# Changing a minibinder against a MobA/VirD2-like nuclease domain

The target is a bacterial MobA/VirD2-like nuclease domain-containing protein.

Target sequence: MAYTKIHAITATVDKAVAYICNPDKTDESIYISSYACAPETAAIDFKYTLDHCRENSPNKAYHLIQAFAPGEVSFEEAHQIGKELADKVLEGKYSYVVTTHIDKGHVHNHIIFCAADNIERKR

Starting binder sequence: NKLIKKIKRKFIILFDIYEIFAIMFKDEKNPKKRKKEIKKALKKITKDFIKELKKAAGKNSKDKKEVNKEIKKFKKMEKEMLKQIDELA

Modelled complex:
Amino acid sequence: MAYTKIHAITATVDKAVAYICNPDKTDESIYISSYACAPETAAIDFKYTLDHCRENSPNKAYHLIQAFAPGEVSFEEAHQIGKELADKVLEGKYSYVVTTHIDKGHVHNHIIFCAADNIERKR
Amino acid sequence: NKLIKKIKRKFIILFDIYEIFAIMFKDEKNPKKRKKEIKKALKKITKDFIKELKKAAGKNSKDKKEVNKEIKKFKKMEKEMLKQIDELA
């Protein structure tokens, strides 16, 4: 059965992004996508947006985990679902990184997105 | 079937969106306003999915019948989610 969890990131965005991009979690078949940032520099890209944000908040990013039941979706389908989910929720206004992991037949999406939007610099 | 896969994908996404919005809007301290914003976001996405499905069916009458059947299921799911949002603390 599929489930979704989300939590705030208040400190180590670079470590969170590195964690979800870690090939050891993805059985050497990793899908990585990003929007309005590069996965390699996402923490820097997010910091730039946050530094120009009019509002102060301890939240720097959010980490979304979407887990699928065994056999529910293929690896490629899961990645497309993760990207479409991010696009619909964030409306193209927030930078994000999406990775898809497979571990013993269990497919998960990880989405990390900036806490401030790119256009209005709002939270 | 390409159309059926698109429909299935939209259902998976819609179900997850409710959970995400409930968490993303929890910083809104006014529960009445929080529920209103979650409902507004859910309705907008459901409307967009329905438009996308109708576009994907195109002019083929068999595909139009299939999409209309699934749109009814989307609206039933939306109605149930709106009820669950009213039950949020």

All structures and binding effects here are computed rather than measured, so they may be mistaken.

1. Lys5→Asn, Phe21→Met and Phe49→Leu together rank worse than the parent, the best design so far and here the starting binder. In the parent's first helix, Lys5 grazes target Glu77 and Phe21 rests on target Val89, while Phe49 in the second helix lies against target Lys88. The variant cannot be placed reliably on the target. Losing the aromatic rings may weaken packing, but no single change can be blamed.

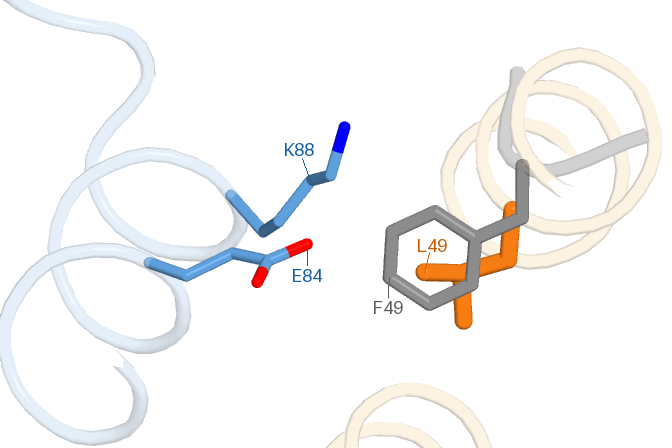
Binder Phe49→Leu near target Glu84 and Lys88, with the old side chain gray, the new one orange and target residues blue. These views use one predicted model apiece and draw its polar contacts as dashes; some don't hold up in repeat predictions, and the text doesn't count them.

2. The pair Lys10→Asp and Ile23→Arg is predicted to destabilize the complex. In the parent's first helix, Lys10 forms a salt bridge with target Glu84, and Ile23 meets target Ile6. The variant's binding position is uncertain, but either change could plausibly hurt: aspartate turns a charge attraction into a repulsion, and arginine brings charge to a hydrophobic contact.

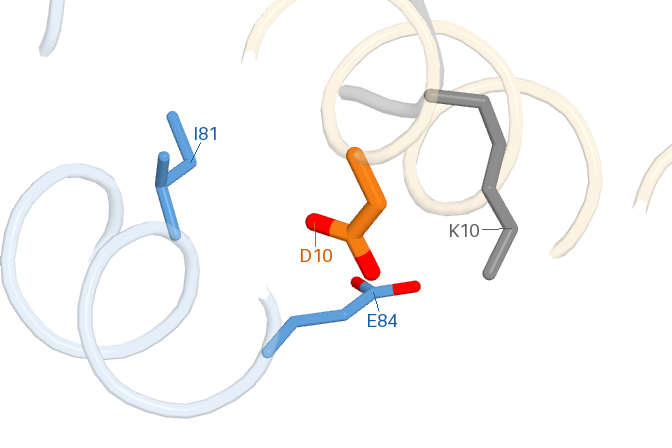
Binder Lys10→Asp, laid onto the parent's pose, near target Ile81 and Glu84.

3. Lys8→Gln leaves the ranking about the same, and the parent stays. The lysine, in the first helix, only brushes target Glu72, and the neutral glutamine finds no lasting partner. So marginal a contact apparently contributes little in this parent.

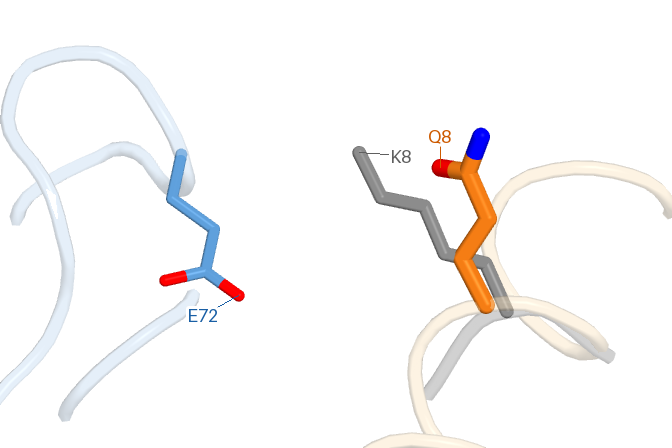
Binder Lys8→Gln beside target Glu72.

4. With Phe21→Ile and Phe49→Leu, the variant ranks level with the parent and is not kept. Binder position 21 loses its contact with target Val89, Leu49 only just reaches target Lys88, and binder Ile13 parts from target Leu85. Neither ring seems essential here, so their loss alone is unlikely to explain variant 1.

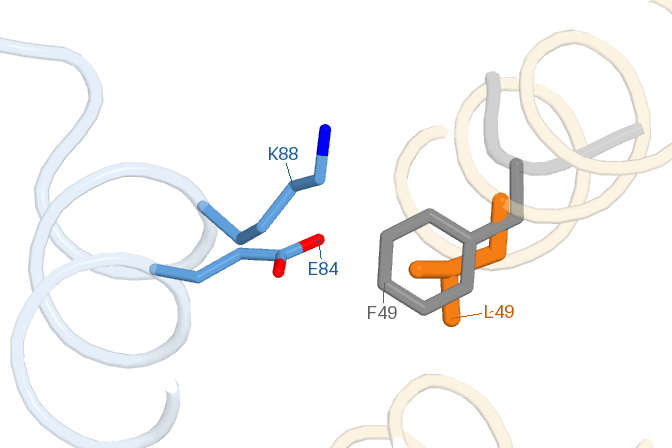
Binder Phe49→Leu with target Glu84 and Lys88.

5. Combining Ile13→Tyr, Phe21→Trp and Glu52→Tyr gives a variant that ranks worse. The parent's Ile13 sits against target Glu84 and Leu85, and its Phe21 against target Val89. Its Glu52, in the second helix, pairs with target Lys88 but also lies near the like charge of target Glu84. No dependable arrangement emerges for the variant. Larger rings may crowd the interface, and tyrosine cannot preserve the salt bridge.

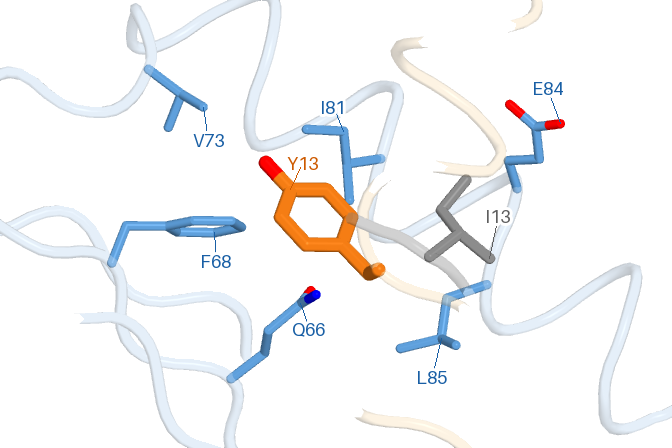
Binder Ile13→Tyr, laid onto the parent's pose, among target residues including Ile81, Glu84 and Leu85.

6. Ile12→Val, on its own, is predicted to destabilize the complex. The isoleucine, in the first helix, makes a hydrophobic contact with target Ile81. Valine is similarly branched but one carbon smaller, so it may fill that space less well. This remains an inference, because the variant's placement is too uncertain to show a gap.

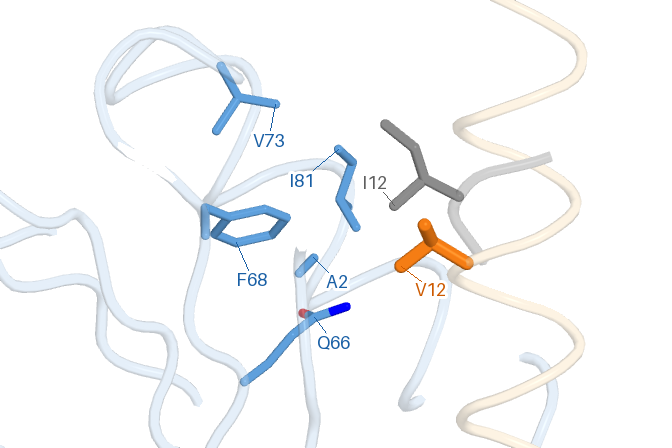
Binder Ile12→Val with target Ala2, Gln66, Phe68, Val73 and Ile81.

7. Lys10→Arg with Ile17→Leu ranks worse. In the parent, Lys10 pairs with target Glu84, while Ile17, midway along the first helix, skims target Leu85 and Val89. Both changes preserve chemical character, yet the variant has no trustworthy bound model. Side-chain shape may matter, but the contacts do not explain the result.

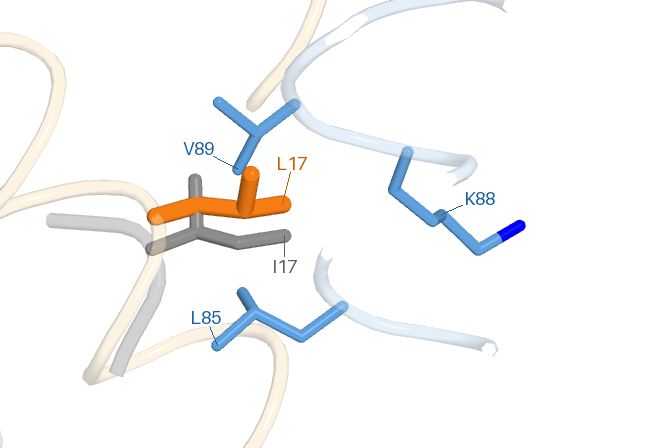
Binder Ile17→Leu near target Leu85, Lys88 and Val89.

8. Ala89→Asn is predicted to stabilize the complex, and this variant becomes the parent. The position is the binder's last, in a loop, and neither side chain holds a contact with the target. Elsewhere, binder Lys8 settles against target Glu72. Any effect is presumably indirect, since nothing at the changed position accounts for it.

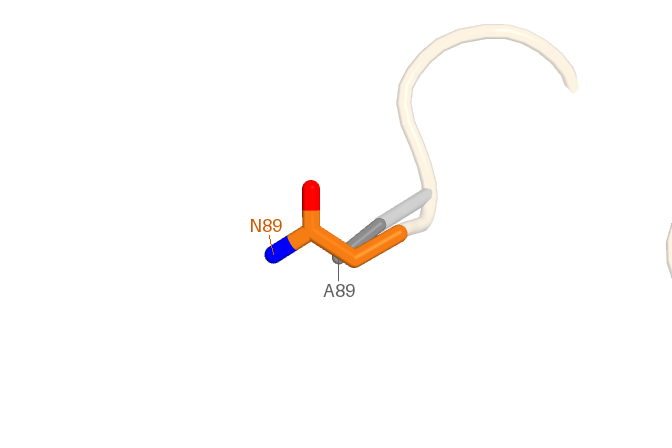
Binder Ala89→Asn, with the old binder laid onto the new pose and no target residue near enough to draw.

9. Arg9→Asn, Asp16→Arg and Ile45→Asp together rank far worse. The parent's Arg9 lies along target Ile81 and Glu84, forming a salt bridge with the latter. Its Asp16 hydrogen-bonds to target Thr4 and Gln66, and its Ile45, in the second helix, leans on target Lys88. The variant cannot be positioned with confidence, and each change is suspect: asparagine gives up the charge pair, arginine is long for a close polar site, and aspartate removes hydrophobic surface.

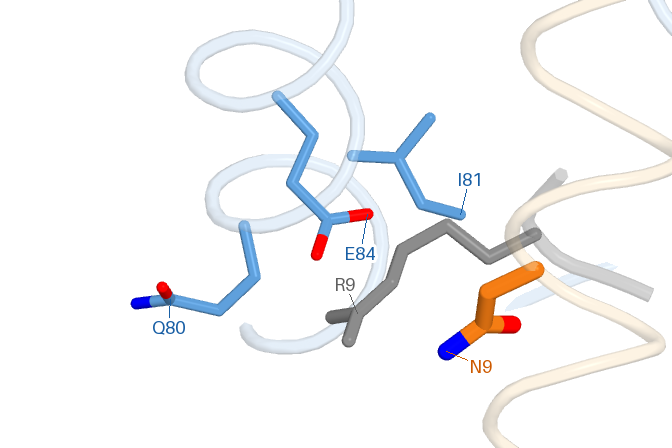
Binder Arg9→Asn near target Gln80, Ile81 and Glu84.

10. The single change Ile20→Tyr is predicted to destabilize the complex severely. From the first helix, the parent's Ile20 reaches into a hydrophobic patch formed by target Leu64, Leu85 and Val89. The variant's own contacts cannot be read reliably. A reasonable inference is that the patch accommodates a rigid ring poorly, or offers no partner for a buried hydroxyl.

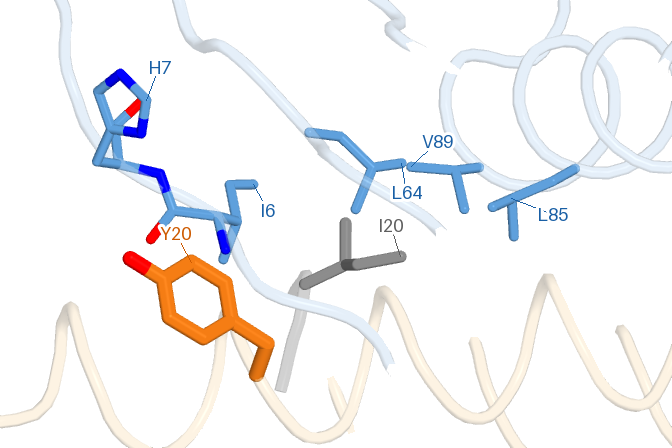
Binder Ile20→Tyr, laid onto the parent's pose, with target Ile6, His7, Leu64, Leu85 and Val89.

11. Lys8→Arg with Ile17→Ala ranks better, and both changes are carried forward. Binder position 8 exchanges its contact with target Glu72, including a hydrogen bond to that residue's backbone, for a salt bridge with target Glu77. Ala17 skims target Leu85 and Val89 as isoleucine does, while binder Asp16 gains contact with that leucine. The charge pair may help, or the smaller alanine may let the helix settle; this variant cannot separate the two.

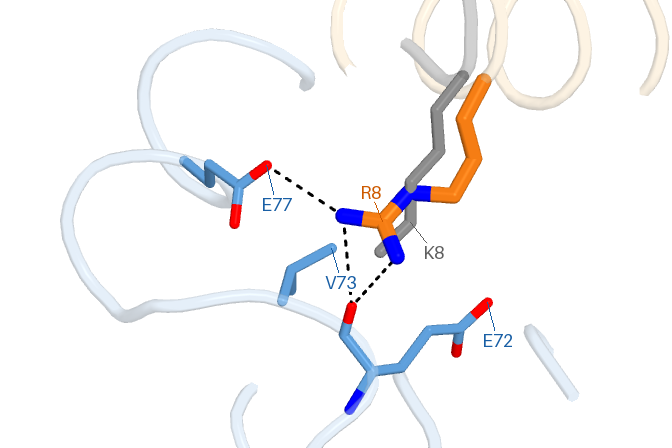
Binder Lys8→Arg with target Glu72, Val73 and Glu77.

12. Lys5→Arg makes no appreciable difference to the ranking and is not kept. Near the start of the first helix, a glancing contact with target Glu77 becomes a salt bridge. The parent's Arg8 already pairs with that glutamate, so another positive partner may add little.

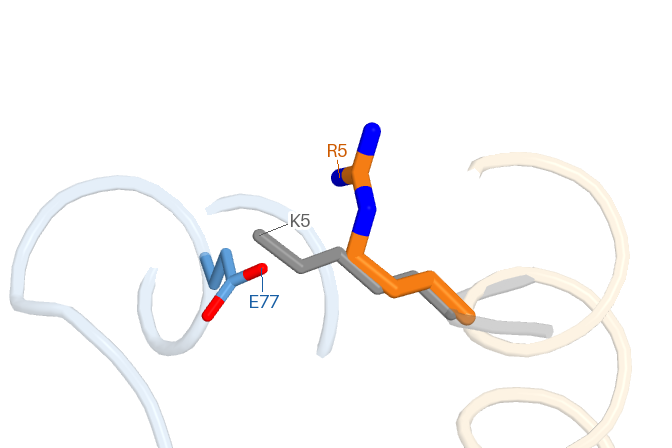
Binder Lys5→Arg beside target Glu77.

13. After Asp16→Thr, predicted stability is about unchanged, so the parent stays. Threonine keeps the packing against target Thr4 and Leu85 but loses aspartate's hydrogen bonds to target Thr4 and Gln66. Binder Glu19, about a helical turn away, picks up a hydrogen bond to target Thr4, which may offset the loss.

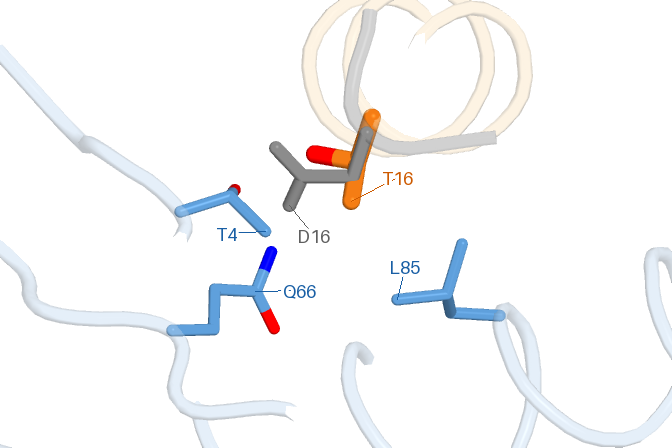
Binder Asp16→Thr with target Thr4, Gln66 and Leu85.

14. The Met24→Ile variant ranks alongside the parent and does not replace it. Late in the first helix, either side chain rests against target Phe113. This hydrophobic contact appears to accept both a flexible chain and a shorter, branched one.

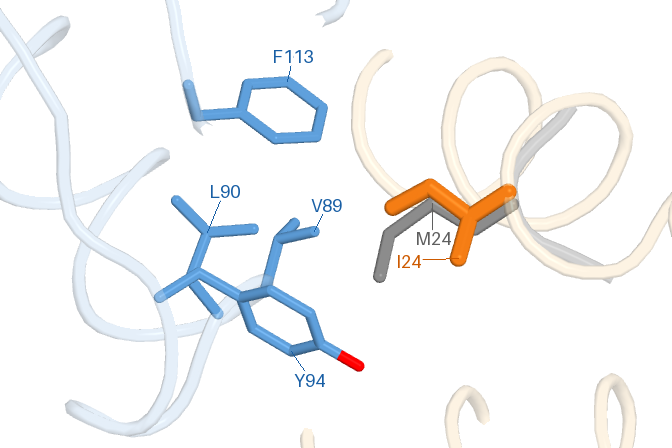
Binder Met24→Ile near target Val89, Leu90, Tyr94 and Phe113.

15. Together, Asp16→Thr, Glu19→Pro and Ile20→Met are predicted to stabilize the complex, giving a new parent. Met20 keeps the contacts with target Leu64, Leu85 and Val89 and extends to target Ile6 and Phe113. Thr16 hydrogen-bonds to target Gln66, as aspartate does, and lies against target Leu64 and Leu85. Pro19 brushes target Thr4 and Ile6, where glutamate has no steady contact. Binder Ile12, Ile23 and Asp27 also gain contacts with target Phe68, His7 and Ser57, respectively. Flexible methionine may fit the patch where tyrosine does not, and proline may adjust the helix, but neither is tested alone; threonine by itself is neutral in variant 13.

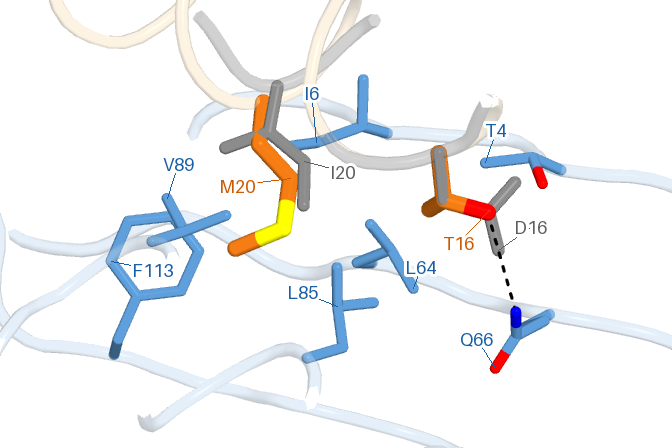
Binder Ile20→Met and Asp16→Thr among target residues including Ile6, Leu64, Gln66, Leu85 and Phe113.

16. Phe21→Ile, now made alone, ranks better and is carried forward. Both side chains contact target Val89, and the differences appear elsewhere. Binder Ile13 gains target Ile81, binder Thr16 moves from target Leu64 and Leu85 to Ala2 and Tyr3, and binder Ile12 loses target Phe68. The smaller side chain may allow the helix to reseat. The same change belongs to a neutral pair in variant 4, suggesting that its value depends on the surrounding sequence.

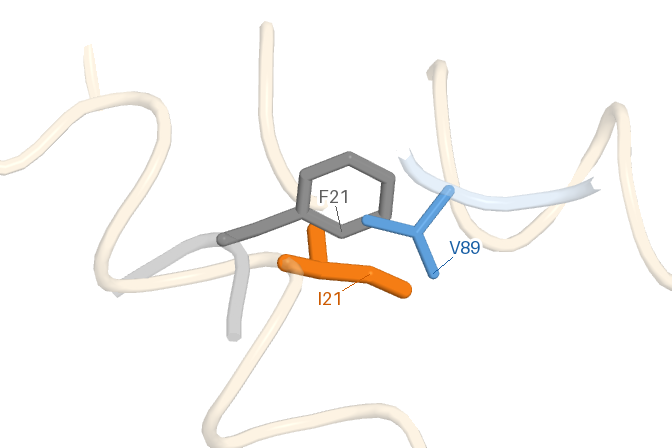
Binder Phe21→Ile beside target Val89.

17. Arg9→Tyr, Asp48→Tyr and Phe49→Lys are jointly predicted to destabilize the complex greatly. The parent's Arg9 lies against target Gln80 and Ile81 and pairs with target Glu84. In its second helix, Asp48 pairs with target Lys88, and Phe49 covers target Glu84 and Lys88. No reliable bound structure results. Removing those salt bridges while placing a positive charge near the target's lysine is a likely cause, though each change's share is unknown.

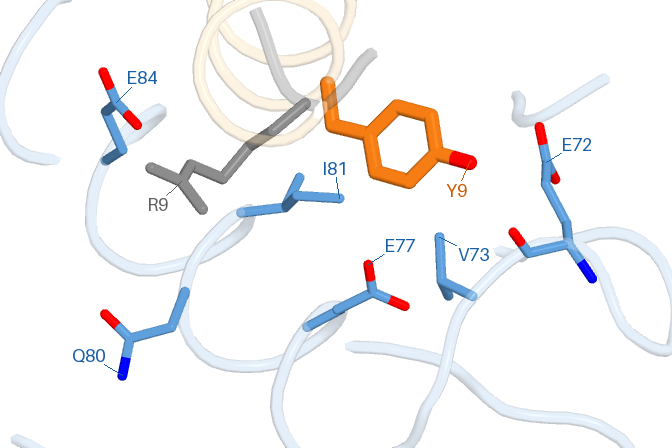
Binder Arg9→Tyr, laid onto the parent's pose, near target residues including Gln80, Ile81 and Glu84.

18. Phe49→Ile ranks about the same as the parent, which is retained. Isoleucine keeps the contact with target Lys88 but not Glu84. Binder Lys44 and Ile45 gain packing with target Glu91 and Val89, respectively, while binder Ile13 and Lys26 lose it with target Ile81 and Tyr62. Target Lys88 also loses its bridge to binder Asp48 and comes near the like charge of binder Lys10. The gains and losses seem to cancel.

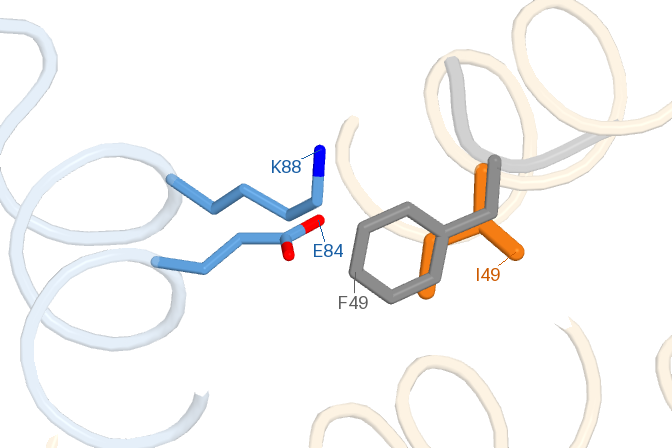
Binder Phe49→Ile with target Glu84 and Lys88.

19. Met24→Ile with Asp48→Glu leaves predicted stability much as it is, and neither change is kept. Binder position 24 stays against target Leu90 but trades target Tyr94 and Phe113 for Val89, while binder Ile23 takes up contact with the phenylalanine. Glu48 preserves the salt bridge to target Lys88. At these positions, chemical character appears to matter more than exact length.

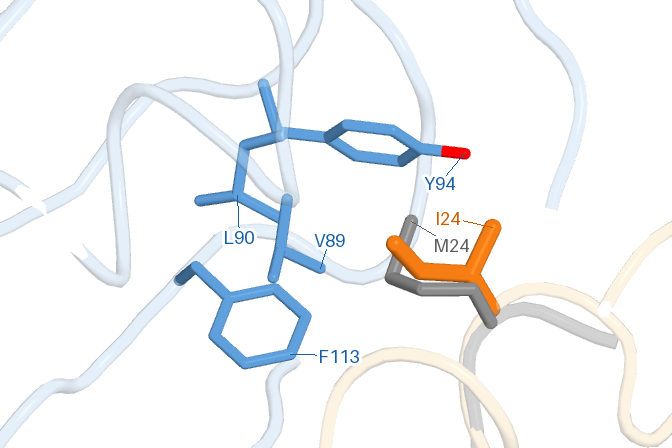
Binder Met24→Ile with target Val89, Leu90, Tyr94 and Phe113.

The best design overall is variant 16, which ranks far better than the starting binder and has a confidently predicted interface. It carries Lys8→Arg, Asp16→Thr, Ile17→Ala, Glu19→Pro, Ile20→Met, Phe21→Ile and Ala89→Asn.

Final binder sequence: NKLIKKIRRKFIILFTAYPMIAIMFKDEKNPKKRKKEIKKALKKITKDFIKELKKAAGKNSKDKKEVNKEIKKFKKMEKEMLKQIDELN

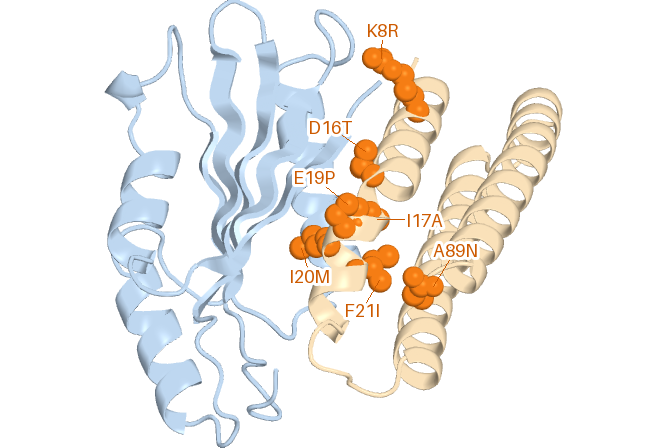
The whole final complex, with the target pale blue, the binder pale orange and side chains that differ from the start shown as orange spheres.

Against this target, the predictions favor a first helix with a well-fitted, largely aliphatic face. At its center, binder Met20 spans target Leu64, Leu85, Ala86, Val89, Leu90 and Phe113. Binder Ile12 and Ile13 cover target Ile81, binder Ile21 meets target Val89, and binder Ile23 meets target Ile6 and Tyr62. Binder position 24 accepts methionine or isoleucine. Position 16 suits a small polar side chain able to hydrogen-bond near target Thr4 and Gln66. Binder Arg8, Thr16, Ala17, Pro19 and Met20 are favored only as parts of combinations.

Around that face, the predictions favor complementary charges: positive residues at binder positions 9 and 10 for target Glu84, lysine at 44 for target Glu91, and acidic residues at 48 and 52 for target Lys88. Hydrophobic side chains at binder positions 45 and 49 flank that same lysine, and 49 need not be aromatic. In the final model, binder Arg8 hydrogen-bonds to the backbone of target Glu72.

The clearest changes to avoid in the binder are tyrosine at 20 and shortening Ile12 to valine, since each ranks worse alone. Combined changes also argue, less directly, against removing the charged partners of target Glu84 and Lys88, putting charges at hydrophobic contacts, and adding larger rings at binder positions 13 and 21.